# Side-chain replacements at an antibody interface with MauD

The target was the thioredoxin domain of methylamine utilization protein MauD from Methylorubrum extorquens: PDVGDAAPTFDLPDHSGAMVRIGGPSALKRPTLLMFTAPTCPVCDKLFPLIKSIARAEKFSVVMISDGQPDEHQRFLAKHELGDIRYVVSAEVGMAFQVGKIPYGVLLDPEGVIRAKGLTNTREHLESLLEADKS

The starting binder was an antibody Fv with a heavy chain (HC) and a light chain (LC): VH: QVQLVQSGAEVKKPGASVKVSCKASGYTSNYFVIHWVRQAPGQGLEWMGRINPKLNVTKYAPRLQDRVTMTRDTSTSTVYMELSSLRSEDTAVYYCARYEPKGLDYWGQGTTVTVSS VL: DVVMTQSPLSLPVTLGQPASISCKSSQSLLNDDGNYLLNWFQQRPGQSPRRLIYWASKQDSGVPDRFSGSGSGTDFTLKISRVEAEDVGVYYCMQNLASTPTFGQGTRLEIK

In silico complex, binder last:
Amino acid sequence: PDVGDAAPTFDLPDHSGAMVRIGGPSALKRPTLLMFTAPTCPVCDKLFPLIKSIARAEKFSVVMISDGQPDEHQRFLAKHELGDIRYVVSAEVGMAFQVGKIPYGVLLDPEGVIRAKGLTNTREHLESLLEADKS
Amino acid sequence: QVQLVQSGAEVKKPGASVKVSCKASGYTSNYFVIHWVRQAPGQGLEWMGRINPKLNVTKYAPRLQDRVTMTRDTSTSTVYMELSSLRSEDTAVYYCARYEPKGLDYWGQGTTVTVSS
Amino acid sequence: DVVMTQSPLSLPVTLGQPASISCKSSQSLLNDDGNYLLNWFQQRPGQSPRRLIYWASKQDSGVPDRFSGSGSGTDFTLKISRVEAEDVGVYYCMQNLASTPTFGQGTRLEIK
């Protein structure tokens, strides 16, 4: 899917067992950042505190979508406090969004429409992606 | 039929540790998160923490974080809660409960832990 | 943490009469799917808690029709249309929107 398209939808459990809906309208009327990552990704480690800080300040929801082995997820989650961030393990979501390289961000508006997408290797990349919500 | 069966009652002295087990049956293994909730005599419910046995990920109540450890044995569908440095105020019934997306649906029978000198 | 406040804390009721229990949360319990993540539990004397209501208003399986839940935002109510002797116990609300679930203080229902 491309910018301007409705995102594919999913209902999946997150790291806590709570159900997360990806795509579709937000009942909270908030934009959503989908971050496609892997637990062994060093860039994801560096960006994670920044994502958490910006999401809180800008009042958008974050769903981390990861893939990997159980031990790898456990180590990542032991290192990072997620706060309000949801962590979902699914290869299927990445395939539906046609994500080929990580870390990759997809910004959804409150109706579940894709407003921006792209690689997020740096703070500047992430900030640029999030500026699309403000146009 | 979903069941959570807990280990039996324990009597402990202050400073000791207790380890309570919770064995799940009647559903597919390690997909569901298990929460631990305790209840002191005549008091309400206090959340202690949770373990996601599939990911082996835990979260603990901040007040208990330094004293509580939750582990699992996937081969036996069992989770454990261990509380160390016991005090008299830790006297309570300890429950495990299964988390599913709508909330806590099945509860174990409870394990009474008594801490007395 | 989300603070859950129940009232009343003690509720004496005449058999056959209705009962109503209030639960207020310190923040909205609405999730992105449009559900209010509020459970109600019943704990009979000497027993484990039993879930009665999920998503603020949906009856759990096997729960008698006399139990109903309502509310939205931060204000929620459990009603028993006609109290029976077996309803004696303590009733708790719980939110599971936040990463740490929290419980109300409990409401002790007794027969006068």

The HC met the target around its His15–Ser16 loop and the helix bearing Gln74 and Leu77, while the LC reached target Arg21 and the Ala27–Leu28 loop. Numbering is sequential along each chain, and residues without an HC or LC label belong to the target. All structures and binding outcomes were computed, and none was measured. Each round was compared with the template, the best design up to that point.

## The HC loops and CDR-L1

Round 1 combined HC V33P and HC Y99F, and predicted affinity fell sharply. HC Val33 in CDR-H1 had rested on Ser16, and HC Tyr99 in CDR-H3 on Gly17 and Ala18. The variant could not be placed reliably. Proline may have distorted the backbone, but its effect was inseparable from that of the lost hydroxyl.

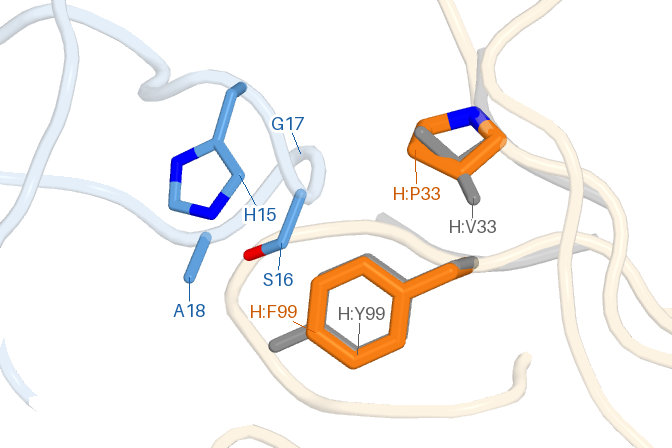
HC V33P and Y99F are overlaid on the template pose near target His15 to Ala18, with old side chains gray, new ones orange and target residues blue. Here and below, any dashes link polar atoms that lie close in one sampled model; only those that persist from model to model count as bonds in the text.

In round 2, modelled binding after HC N56Q deteriorated greatly. HC Asn56 in CDR-H2 had lain against Gln74, and glutamine gave no dependable binding mode. Because the amide was retained, the extra length was the likely problem.

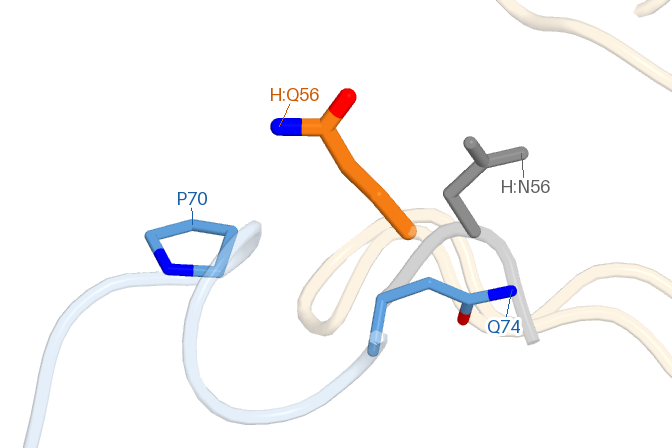
HC N56Q is shown with target Pro70 and Gln74.

For LC N31M with LC D33Q in round 3, the computed verdict was much weaker binding. In CDR-L1, LC Asn31 had grazed Ala27 and Leu28, and LC Asp33 had formed a salt bridge with Arg21. No credible complex emerged, and neither replacement could be blamed alone.

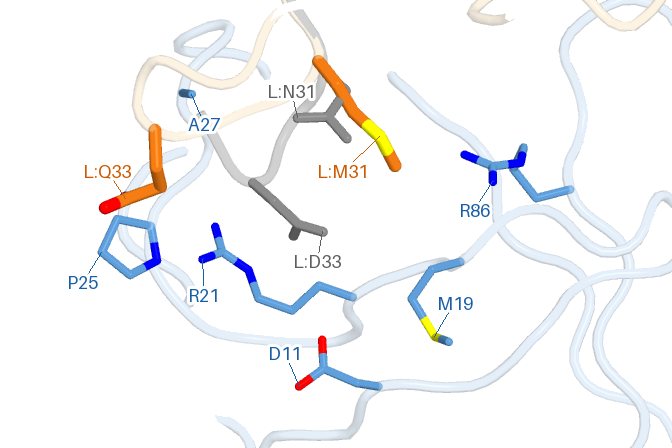
LC N31M and D33Q are overlaid on the template pose near target Asp11, Arg21 and Ala27.

Round 4, HC N56T with HC V57I, registered a steep drop in predicted affinity. The original pair had lain along the target helix, both touching Gln74 and HC Val57 also Leu77. The new pose was uncertain, perhaps because this surface tolerated little added branching or bulk.

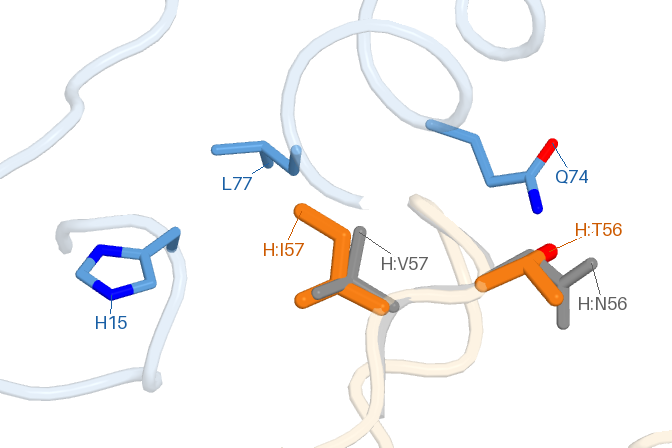
HC N56T and V57I are overlaid on the template pose near target Gln74 and Leu77.

## CDR-L3 and the surroundings of target His15

According to the prediction for round 5, HC Y31D with LC L97R made the binder better at holding the target. HC position 31 had no stable contact before or after. In CDR-L3, LC Arg97 brushed Leu28 where leucine had made no lasting contact, and elsewhere HC Thr58 gained a backbone hydrogen bond to Gln74. Attraction between the arginine and nearby Asp84 may have helped, although neither replacement was tested alone. Both entered the template.

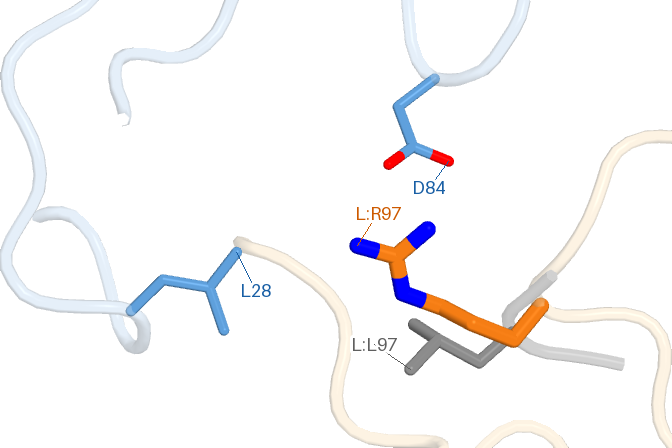
LC L97R is shown with target Leu28 and Asp84.

With LC S99Y in round 6, affinity was expected to rise. The serine had made no persistent contact, whereas tyrosine reached His15. This packing apparently outweighed the loss of the LC Asp32 hydrogen bond to Ser26 and the LC Asp33 salt bridge to Arg21. LC Asp33 also ceased to crowd the like-charged Asp11. The tyrosine was carried forward.

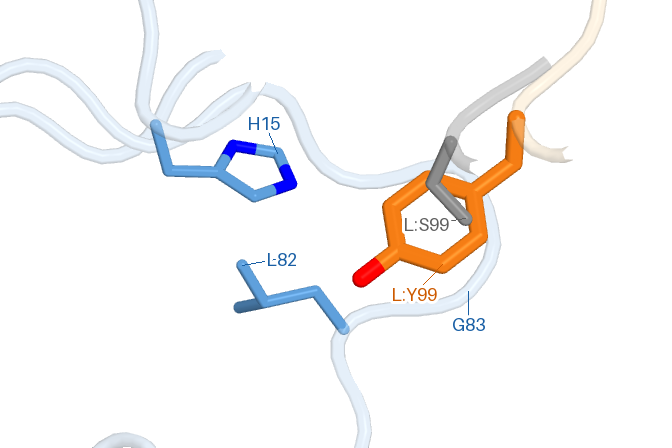
LC S99Y is shown with target His15, Leu82 and Gly83.

Computed binding after HC L55Q and LC Y99S, in round 7, deteriorated severely. HC Leu55 had covered His15 and Val89, and LC Tyr99 had also touched His15. No reliable pose remained. Since earlier templates had docked with LC Ser99, exchanging the hydrophobic leucine for a polar residue probably contributed.

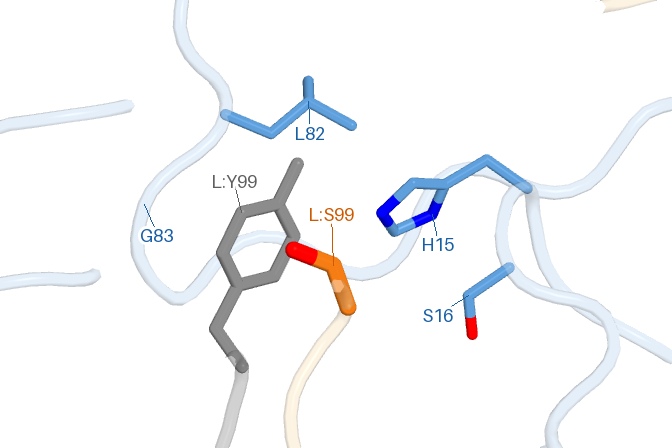
LC Y99S is shown with target His15, Ser16 and Leu82.

The verdict on HC Y99M in round 8 was weaker predicted binding. Methionine kept the contact with Gly17 but lost Ala18, suggesting that the ring covered this stretch better in this pose. New contacts elsewhere included a hydrogen bond from LC Asn31 to the Met19 backbone, but LC Arg97 drew close to the similarly positive Arg86.

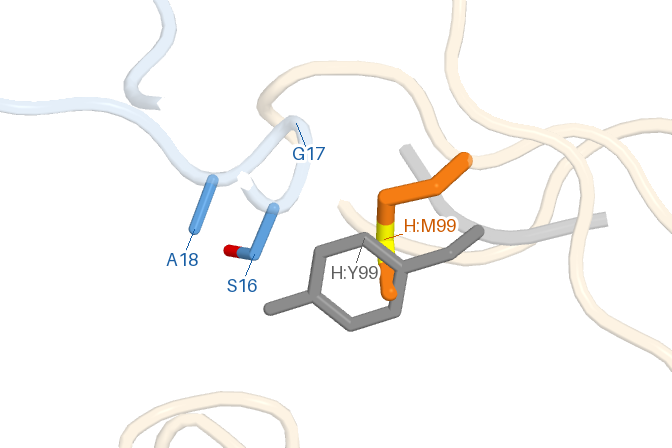
HC Y99M is shown with target Ser16, Gly17 and Ala18.

Round 9, HC N52Q, sent modelled affinity far down. HC Asn52 had hydrogen-bonded to the His15 backbone, and the variant found no convincing orientation. A backbone partner offers little freedom to adjust, so the longer amide may have overshot it.

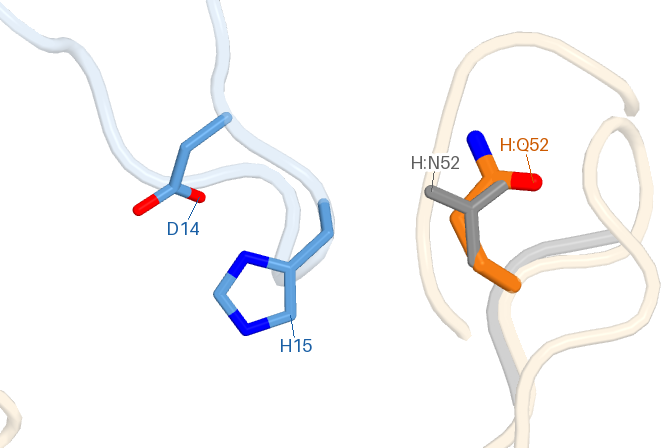
HC N52Q is overlaid on the template pose near target Asp14 and His15.

In round 10, HC P53T with HC Y99M was predicted to strengthen the hold on the target. Neither new residue made a stable contact, and the pose shifted. HC Val57 gained His73 and LC Asp32 hydrogen-bonded to Ser61, while HC Pro101 left Met19 and LC Asp32 lost its backbone bond to Ala27. Since HC Y99M alone had been unfavorable, HC P53T made the difference in this background, possibly by relaxing CDR-H2. Both replacements were retained.

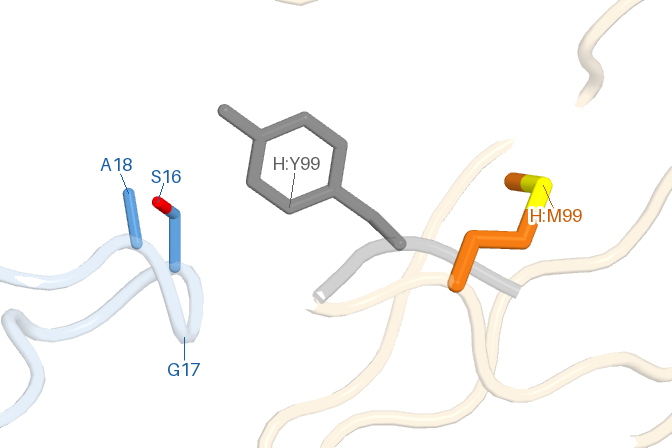
HC Y99M is shown beside target Ser16 to Ala18.

## CDR-L1 and the target arginines

When the binder carried LC N31D in round 11, its expected affinity fell steeply. LC Asn31 had only skimmed Leu28 and Arg86, and the variant had no trustworthy pose. Such light contacts did not explain the loss, though a third consecutive aspartate may have unsettled the loop.

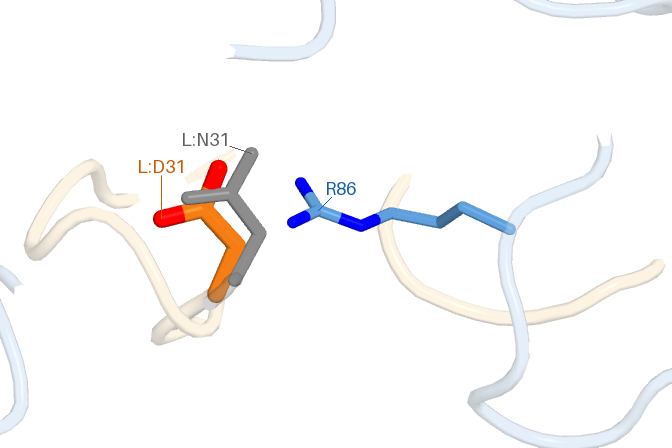
LC N31D is overlaid on the template pose near target Arg86.

In round 12, predicted binding after LC D33G remained comparable. LC Asp33 had lain against Arg21, hydrogen-bonded to its backbone and formed a salt bridge with Arg86, whereas glycine scarcely reached Arg21 and Ala27. HC Thr58 also lost its bonds to Gln74. New hydrogen bonds from LC Asp32 to Ser26 and Ala27, and a salt bridge from HC Lys59 to Glu81, may have compensated. The template was unchanged.

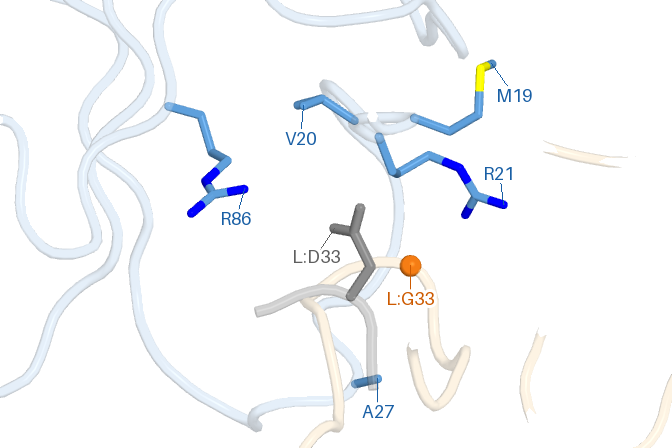
LC D33G is shown with target Arg21, Ala27 and Arg86.

For LC D33N in round 13, the modelled verdict was much poorer binding. Asparagine still touched Arg21 but lost the hydrogen bond and salt bridge, and HC Thr58 again released Gln74. Lost charge could not be the whole reason, given the result with glycine, whose flexibility perhaps allowed an adjustment unavailable to asparagine.

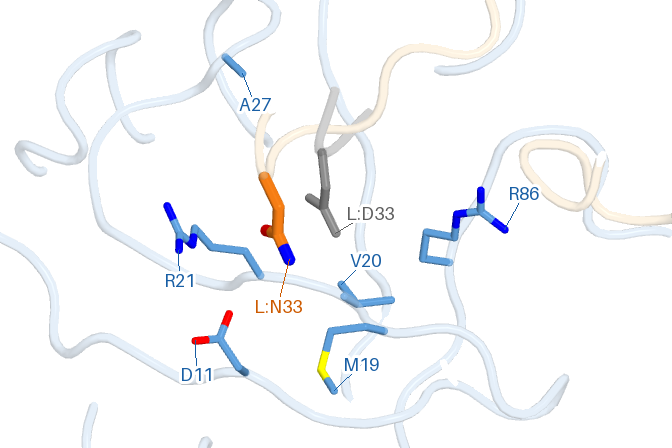
LC D33N is shown with target Arg21, Ala27 and Arg86.

Round 14 paired HC R50S with LC D32E and registered a large fall in computed affinity. HC Ser50 lost the arginine's contact with Ser16. LC Glu32 kept the Arg30 salt bridge and Ser61 hydrogen bond and added bonds to Ser26 and Ala27, but left Arg86. HC contacts with His73 and Gln74 also disappeared, so either replacement may have unseated CDR-H2.

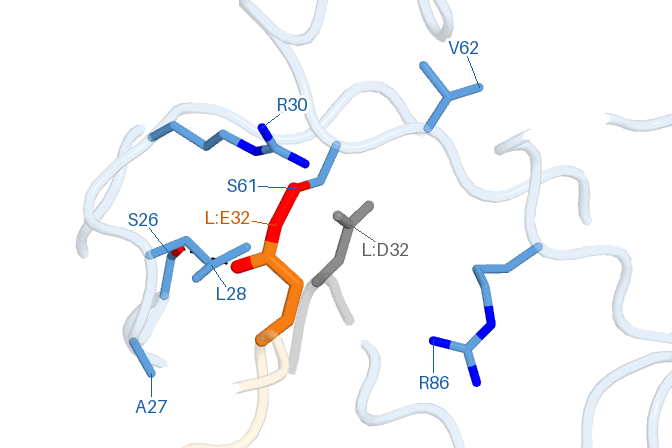
LC D32E is shown with target Ser26, Arg30, Ser61 and Arg86.

According to the prediction for round 15, HC V57T with LC D32W made the binder far worse at holding the target. HC Val57 had leaned on His73 and Leu77, and LC Asp32 had sat among Leu28, Arg30, Ser61 and Arg86. The variant's placement was unresolved. Either added polarity at the helix or a bulky neutral ring in place of the salt bridge could have been responsible.

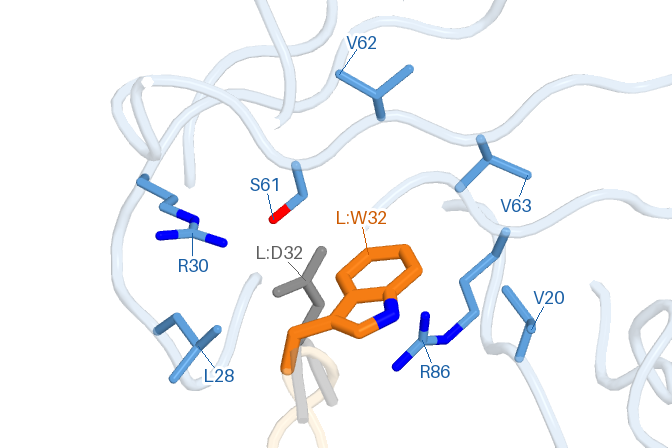
LC D32W is shown with target Leu28, Arg30, Ser61 and Arg86.

With HC I34V and LC D33N in round 16, affinity was expected to fall. HC position 34 made no stable contact in either form. LC Asn33 kept the Arg21 backbone bond but lacked the Arg86 salt bridge, and HC Thr58 lost its bonds to Gln74. The decline was milder than with LC D33N alone, suggesting an indirect cushioning effect of the valine.

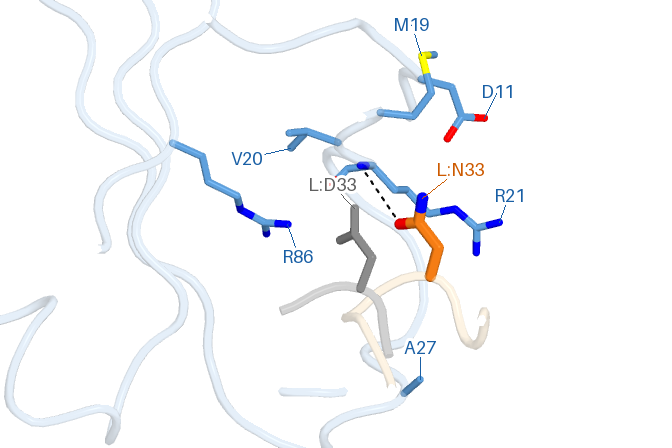
LC D33N is shown beside target Met19, Arg21 and Arg86.

In round 17, modelled binding after LC D33K deteriorated sharply. Lysine reversed the charge of a residue that had engaged Arg21 and Arg86, and no reliable complex formed, plausibly because those arginines repelled it.

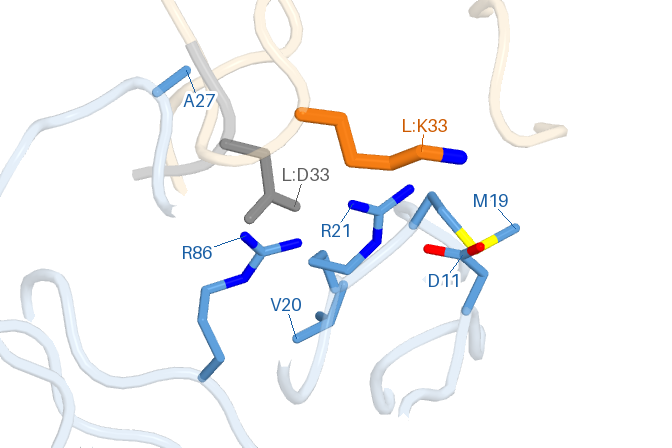
LC D33K is shown with target Asp11, Arg21 and Arg86.

## The assembled interface

The best design was the template from round 10, with far stronger predicted binding than the start and a confidently modelled interface. It carried HC Y31D, P53T and Y99M together with LC L97R and S99Y: VH: QVQLVQSGAEVKKPGASVKVSCKASGYTSNDFVIHWVRQAPGQGLEWMGRINTKLNVTKYAPRLQDRVTMTRDTSTSTVYMELSSLRSEDTAVYYCARMEPKGLDYWGQGTTVTVSS VL: DVVMTQSPLSLPVTLGQPASISCKSSQSLLNDDGNYLLNWFQQRPGQSPRRLIYWASKQDSGVPDRFSGSGSGTDFTLKISRVEAEDVGVYYCMQNRAYTPTFGQGTRLEIK

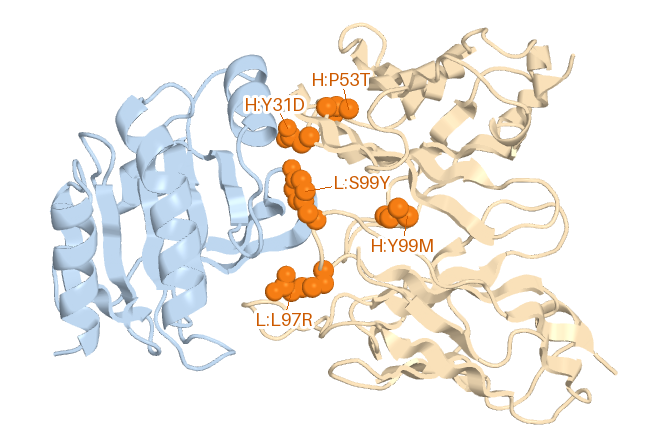
The whole complex is shown with the target pale blue, the binder pale orange and side chains that differ from the start as orange spheres.

The predictions favored enclosing His15 with a short amide at HC 52, a hydrophobic leucine at HC 55 and a tyrosine at LC 99, which hydrogen-bonded to it in the best design. HC Val33 and HC Arg50 covered Ser16, while the small nonpolar HC Val57 and the hydrogen-bonding HC Thr58 held the helix. Complementary charges completed the site, pairing LC Asp32 with Arg30, LC Asp33 with Arg86 and LC Arg97 with Asp84. Methionine at HC 99 was favored only alongside HC Thr53.

The predictions disfavored longer amides at HC 52 and 56, aspartate at LC 31, and asparagine or lysine at LC 33, where glycine was tolerated. Larger residues at LC 32, polar ones at HC 55 and 57, serine at HC 50 and proline at HC 33 also fared poorly, although each was tested only with a second replacement.